The target is dTTP/UTP pyrophosphatase from Bacillota.

Target sequence: MKQTLILASGSPRRKELLQQLHIPFTVHVSTIEEIVNPSYTPSEVVMDLARQKAVDVASHHKEDIVLGADTVVVYGNRILGKPKTKQEAIETLTMLSGQKHQVLTGVAFVSNAKVHTFYEQTDVEFWPIEQDEIVQYVESGEPMDKAGSYGIQGLGAALVKKIEGDYFSVVGLPLSRTIRELKQYGFVY

Starting minibinder sequence: MSEEEKEAKAKKVLEKGEADADKLLKDKPAIAKNAKEYMTVFHNFVVDEGHNEETEETAEEQAKFLKAKDKDAEKAYKKFAKELLDVYQ

Computed backbone of the complex, before any changes:
Amino acid sequence: MKQTLILASGSPRRKELLQQLHIPFTVHVSTIEEIVNPSYTPSEVVMDLARQKAVDVASHHKEDIVLGADTVVVYGNRILGKPKTKQEAIETLTMLSGQKHQVLTGVAFVSNAKVHTFYEQTDVEFWPIEQDEIVQYVESGEPMDKAGSYGIQGLGAALVKKIEGDYFSVVGLPLSRTIRELKQYGFVY
Amino acid sequence: MSEEEKEAKAKKVLEKGEADADKLLKDKPAIAKNAKEYMTVFHNFVVDEGHNEETEETAEEQAKFLKAKDKDAEKAYKKFAKELLDVYQ
Repeated sequence: MKQTLILASGSPRRKELLQQLHIPFTVHVSTIEEIVNPSYTPSEVVMDLARQKAVDVASHHKEDIVLGADTVVVYGNRILGKPKTKQEAIETLTMLSGQKHQVLTGVAFVSNAKVHTFYEQTDVEFWPIEQDEIVQYVESGEPMDKAGSYGIQGLGAALVKKIEGDYFSVVGLPLSRTIRELKQYGFVY
Repeated sequence: MSEEEKEAKAKKVLEKGEADADKLLKDKPAIAKNAKEYMTVFHNFVVDEGHNEETEETAEEQAKFLKAKDKDAEKAYKKFAKELLDVYQ
């Protein structure tokens, strides 16, 4: 029997990324309360959270390949979360202005109880950004549901000077590597 | 033992393992849920594959993932995994 692919993520961005390839998959959102080990590095965090999401969904889907993912923004070895207030978003973007930061996306597959996990790191550099531009961007509301207080798609695209790595990983899923790893894991589409 | 009898026993082992996890981790429900998810995934694998080097290695790997979160979660999982593999010896 041919295994199906299940995306264990409620992220519209990850769904859209996979849809670009016209491969069949379904979505089953993980409902876990995420458990973070405080001694983990950022790469260990994203891989572990991707694993937790994939295993949760796999416990309900016996004969499928389940894909989980998690994305964090890192500056100075600190994980930057979603801003709680617009002022926090302004402070974060002021700190990142003209600087490099990292975006890490962890990916996990579960098939036949075996768990395969990897991550991708992409370096992102911002332009020097005038304070009034930061305020205007934050007032749009776009940063408020995004780690690091920005998104590379949409209005936040104007902030990014360059990247070194995988654009799709910054969006939320390292798409081409995910496909290469799926093929090695035995997925046929 | 027939495959149907093994599957029935394996299901009871899973139910017992889930109850043990709930008791041992009663004040850590998110961790208990995570341990039970690993138990379910492993149960389904062993029912299909039986007891072999691959299922033993998988149990060890999953125990390590749980150990990193909570020692009691690892303990409950290891007891469950051993009992399950014994059904398929």

Every structure and every shift in binding described here is a computed prediction, not a measurement.

The first variant, F65E, is predicted to underperform the starting design, which serves as our reference. F65 sits on the binder's third helix and rests against the target's R51. A glutamate might seem a natural partner for arginine, but with it the binder has no reliably modelled position on the target. The ring's broad, nonpolar face probably offers something that a complementary charge cannot replace.

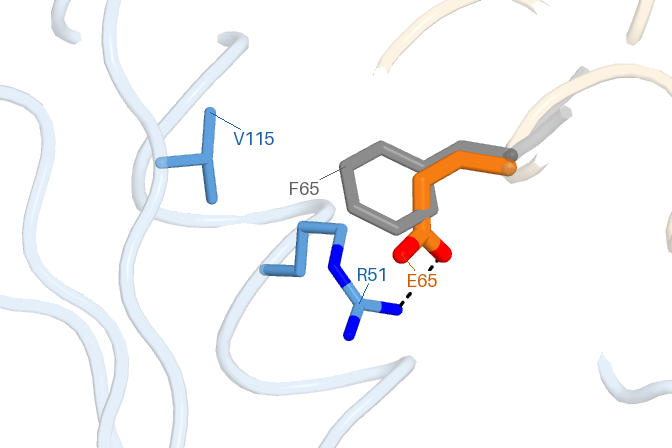
F65E beside target residues R51 and V115, with the old side chain in gray, the new one in orange and the target's residues in blue. The close-ups each come from a single predicted structure, whose polar contacts are dashed; the description keeps to bonds found in a majority of the models.

The opposite charge, F65K, also computes as a loss for binding, and again no dependable complex emerges. Lysine could repel the target's R51, but since both charges fare poorly, removal of the phenyl ring is the simpler explanation. F65 stays.

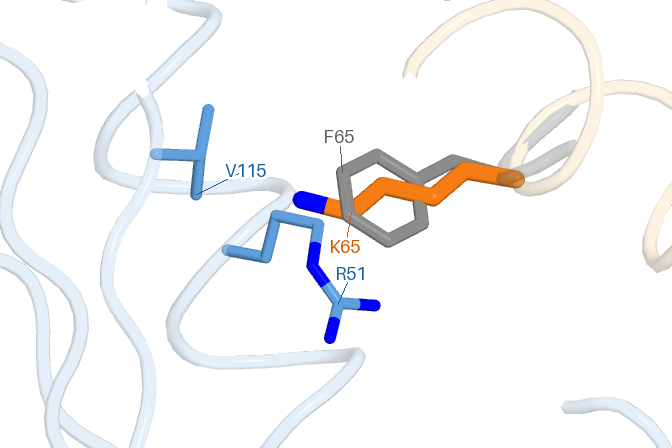
F65K laid onto the earlier design's pose, with target residues R51 and V115.

Predicted binding by the N34H variant far surpasses that of the reference. On the binder's second helix, N34 only grazes the target's I35 and Q52. Histidine settles against both, reaches the target's I32 and hydrogen bonds to the backbone of its E33. The binder's A30 and K69 give up their own contacts with I35 in the exchange. A compact ring that can both pack and hydrogen bond seems well suited to a loop presenting greasy side chains beside accessible backbone. N34H becomes part of the reference.

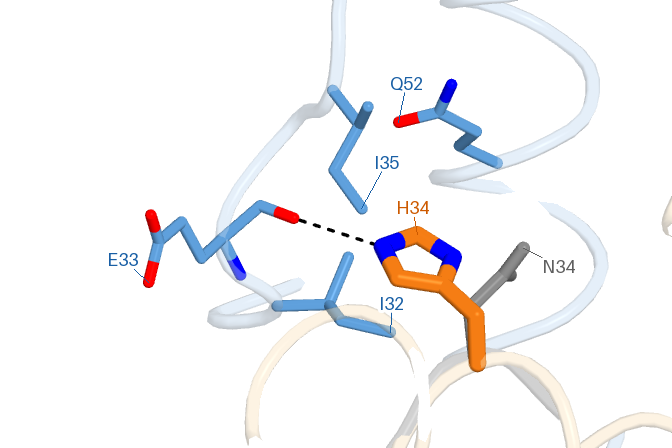
N34H with target residues I32, E33, I35 and Q52.

Make the change E61V, and recognition of the target is expected to deteriorate sharply. E61, on the third helix, merely brushes the target's V115, yet the valine variant cannot be placed with any certainty. So faint a contact does not explain so large a loss. Valine's branched side chain is a poor fit for helices in general, which may contribute.

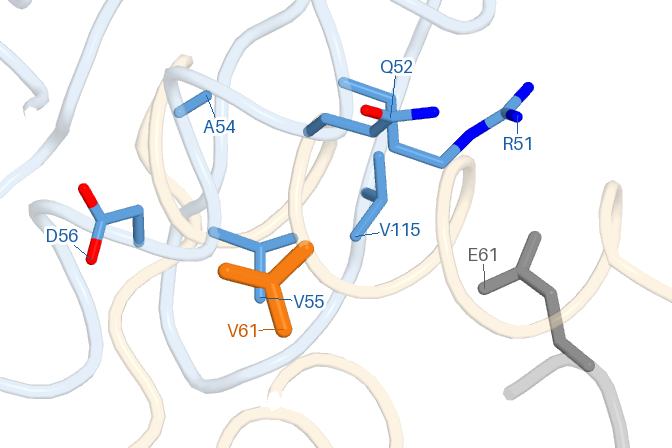
E61V superimposed on the earlier design's pose, with nearby target residues including R51, V55 and V115.

K69D, farther along the third helix, roughly matches the reference in predicted binding. The lysine forms a salt bridge with the target's D48 and leans on its Q52. Aspartate loses these contacts and puts a negative charge near that same D48. That sounds costly, so the flat result suggests that this salt bridge contributes little overall. The reference keeps K69.

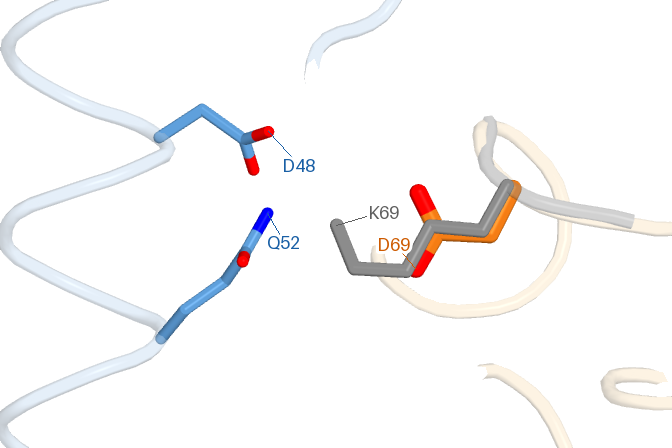
K69D with target residues D48 and Q52.

K33F computes as strongly negative for binding. K33 lies next to the binder's new histidine and makes only glancing contact with the target's I32. Phenylalanine could in principle pair well with isoleucine, but the variant yields no trustworthy bound arrangement. The contacts leave the reason unclear, and the change is dropped.

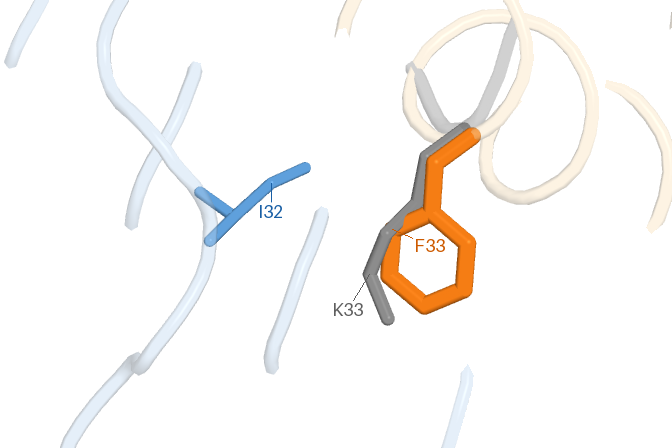
K33F laid onto the earlier design's pose, beside target residue I32.

Modelled binding by the Y38E variant trails far behind that of the reference. Y38 extends from the second helix to lie against V55 on a target helix. With glutamate in its place, the binder finds no well-defined position. The likely trouble is that a charged group, which prefers water, makes a poor cover for a nonpolar valine.

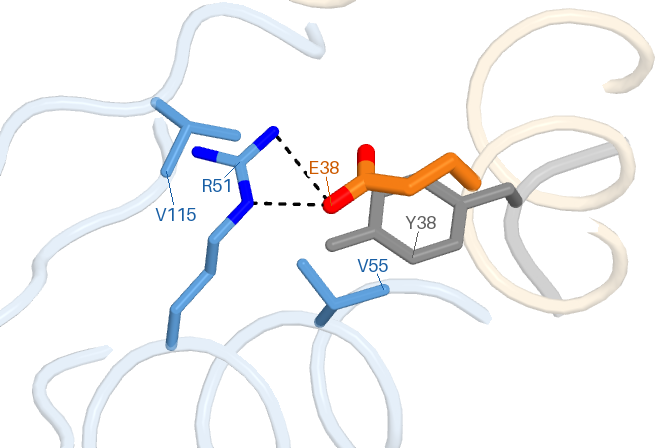
Y38E with target residues R51, V55 and V115.

With F65S, recognition of the target is predicted to weaken. In the current reference, the binder's F65 touches the target's V115 as well as R51. Serine still meets R51 but loses V115, and a new contact between the binder's A68 and the target's Y40 does not make up the difference. Acidic, basic and small polar replacements have now all fallen short, which points to a need for hydrophobic bulk here.

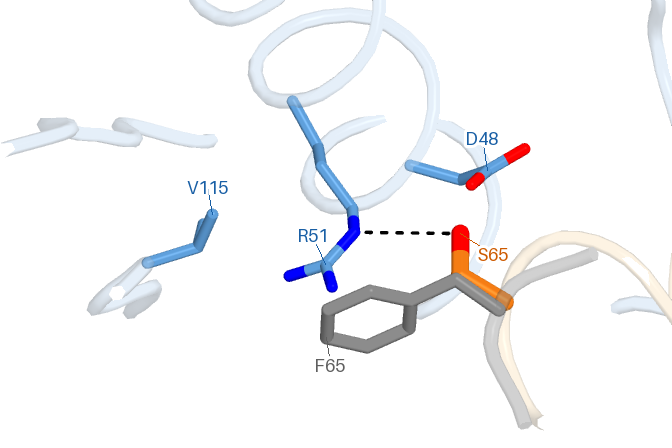
F65S with target residues D48, R51 and V115.

E54N underperforms the reference by a wide margin in the predictions. E54, on the third helix, lies along the target's K114 and forms a salt bridge with it. Asparagine is shorter and neutral, and the variant has no convincing docked structure. This charge pair appears to matter much more than the one made by the binder's K69, so E54 stays.

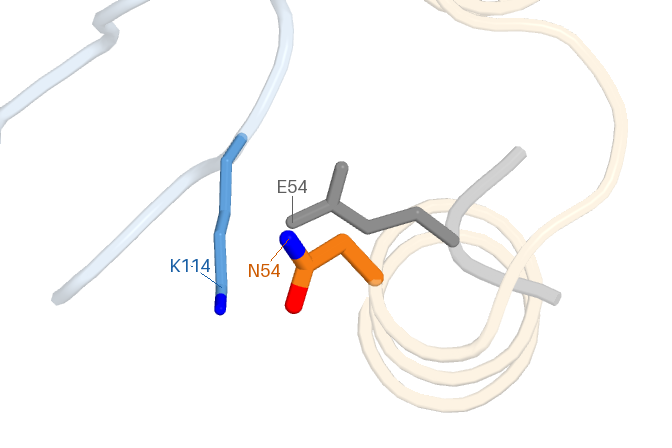
E54N beside target residue K114.

The computed effect of E37A is a gain in binding. E37, on the second helix, presses against the target's D56 and S59, bringing its negative charge close to that of the aspartate. Alanine only skims the target's V55, D56 and S59. Relief from repulsion probably outweighs the lost packing, and alanine is also comfortable in a helix. E37A joins N34H in the reference.

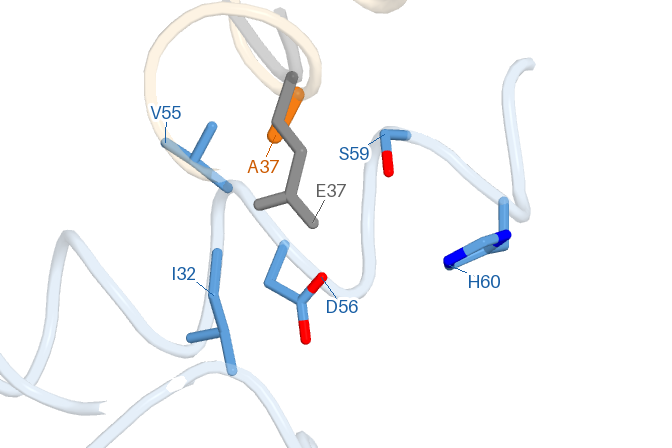
E37A with nearby target residues including V55, D56 and S59.

Binding by the Y38R variant is predicted to fall far short of this new reference. The tyrosine's contact with the target's V55 is again at stake, and arginine, like glutamate, leaves the binder's placement unresolved. With either charge doing so poorly, the position seems to call for an uncharged ring over the valine.

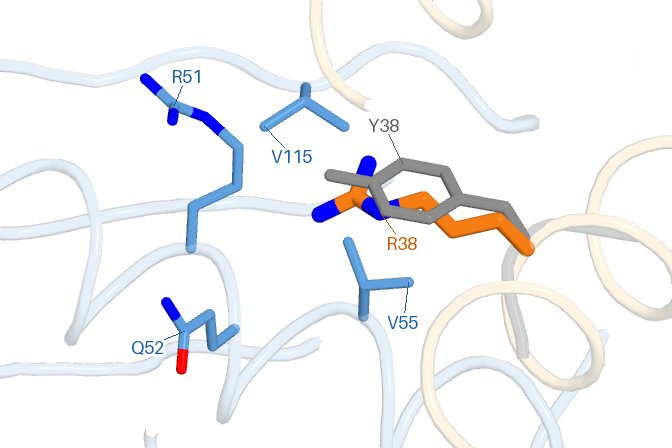
Y38R superimposed on the earlier design's pose, with target residues R51, Q52, V55 and V115.

Introduce T58Y on the third helix, and predicted recognition stays about the same. Threonine rests on the target's A113, whereas tyrosine lies against K114 and hydrogen bonds to the backbone of A113 and V115. Elsewhere, the binder's A37 and F45 gain contacts with the target's V55 and K114 respectively, and its E61 forms a salt bridge with the target's R51.

There are losses too. The binder's F45 leaves the target's N112, its E54 no longer packs against K114, and its Q62 loses a hydrogen bond to the A113 backbone. Gains and losses may simply cancel, and the change is not carried forward.

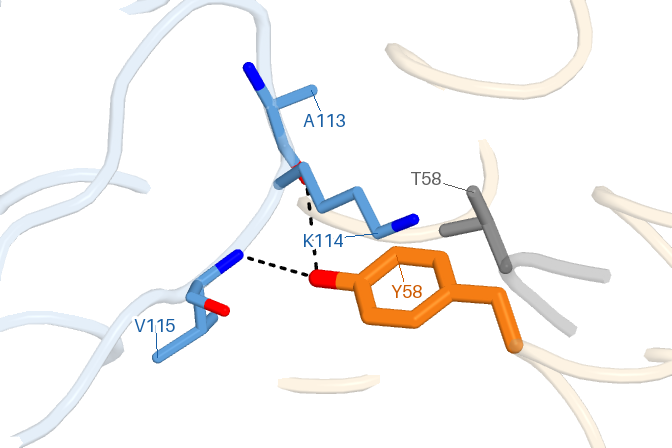
T58Y with target residues A113, K114 and V115.

E61S is modelled as roughly level with the reference. The glutamate's faint touch on the target's V115 disappears, and serine makes no lasting contact of its own. Glutamate therefore looks dispensable here, which suggests that the earlier E61V loss had more to do with adding valine than with removing the charge. The reference is unchanged.

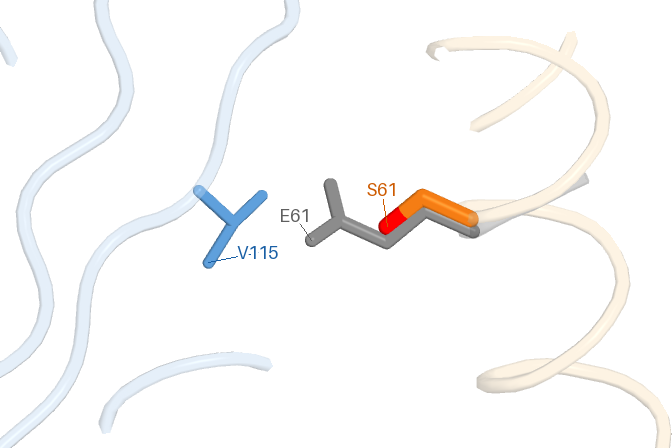
E61S beside target residue V115.

Q62F computes as favorable for binding. On the third helix, Q62 hydrogen bonds to the backbone of the target's A113. Phenylalanine trades that bond for packing against the target's A113 and V115, while the binder's E54 loses its packing with K114 but keeps the salt bridge. Covering these small nonpolar side chains with a ring is plausibly worth more than a hydrogen bond that competes with water. Q62F enters the reference alongside N34H and E37A.

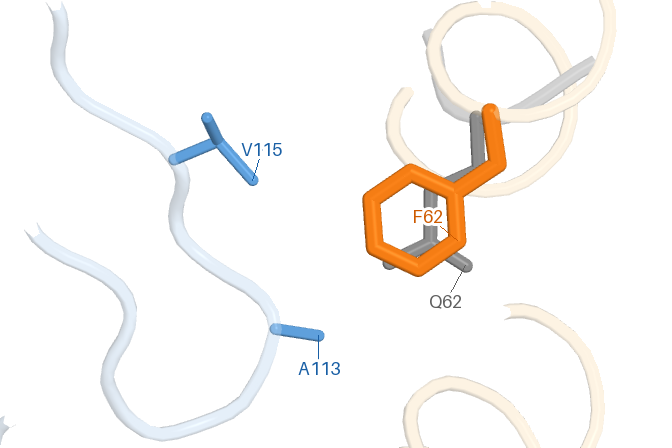
Q62F with target residues A113 and V115.

Predicted binding by the H34Y variant lags far behind that of the reference. Tyrosine preserves the histidine's contacts with the target's I32, I35 and Q52, along with the hydrogen bond to the E33 backbone. It even adds a hydrogen bond to the backbone of the target's I35, as does the binder's K69. These contacts do not account for the loss. The larger ring may strain the fit against the loop, but that is only a guess. H34 stays.

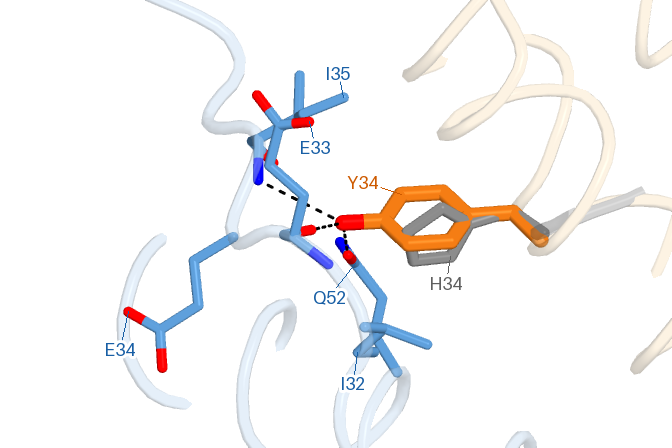
H34Y with target residues I32, E33, E34, I35 and Q52.

With K9L, recognition of the target is expected to carry on much as before. Position 9 is on the binder's first helix, where neither lysine nor leucine makes sustained contact with the target. A neutral result fits that location, and the change is not kept.

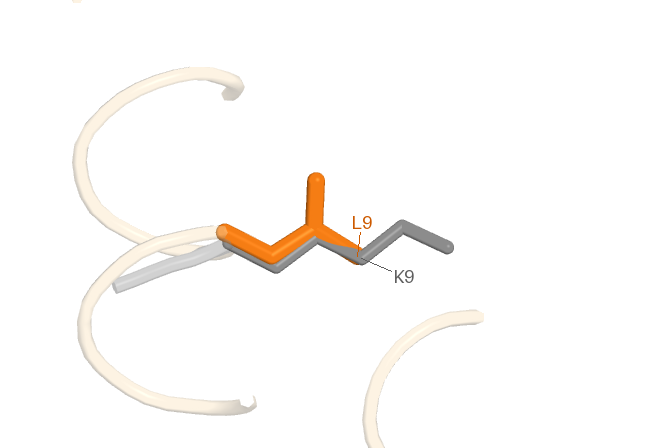
K9L, with no target residue close enough to be drawn.

The best design overall carries N34H/E37A/Q62F. It is predicted to bind far better than the starting design, and its interface is modelled with confidence.

Final sequence: MSEEEKEAKAKKVLEKGEADADKLLKDKPAIAKHAKAYMTVFHNFVVDEGHNEETEETAEEFAKFLKAKDKDAEKAYKKFAKELLDVYQ

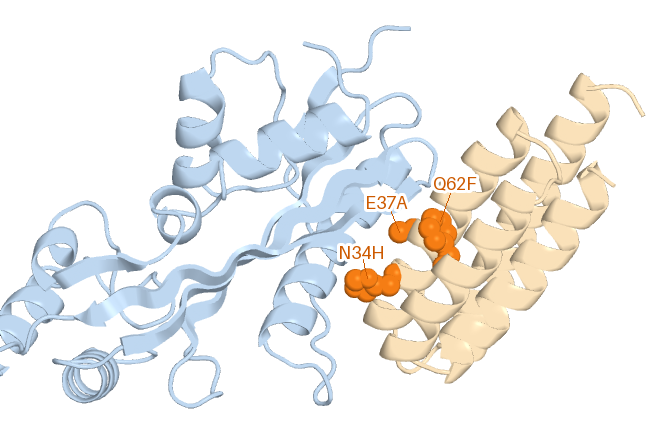
The whole final complex, with the target in pale blue, the binder in pale orange and the N34H/E37A/Q62F side chains as orange spheres.

For this target, the predictions favor a binder that engages through its second and third helices. On the second helix, they favor histidine at 34, where it packs with the target's I32, I35 and Q52 and hydrogen bonds to the E33 backbone. Both asparagine and tyrosine do much worse there. Position 38 is best left as tyrosine over the target's V55, and position 37 does better as a small, neutral alanine than as an acid facing the target's D56. The binder's T40, V41, N44 and F45 extend the contact surface across the target's A58, S59, K62, N112 and A113, though no variant tests them.

On the third helix, the predictions favor phenylalanines at 62 and 65, which together cover the target's A113, V115 and R51, and a glutamate at 54 to pair with its K114. There is more latitude at binder positions 58, 61 and 69, which tolerate tyrosine, serine and aspartate respectively.

The changes to avoid in the binder are charged replacements at 38, charged or small polar ones at 65, asparagine at 54, phenylalanine at 33 and valine at 61. Extra contacts alone are a poor guide: predicted binding improves where a well-fitting ring meets nonpolar surface, or where an acid is taken away from a neighboring acid.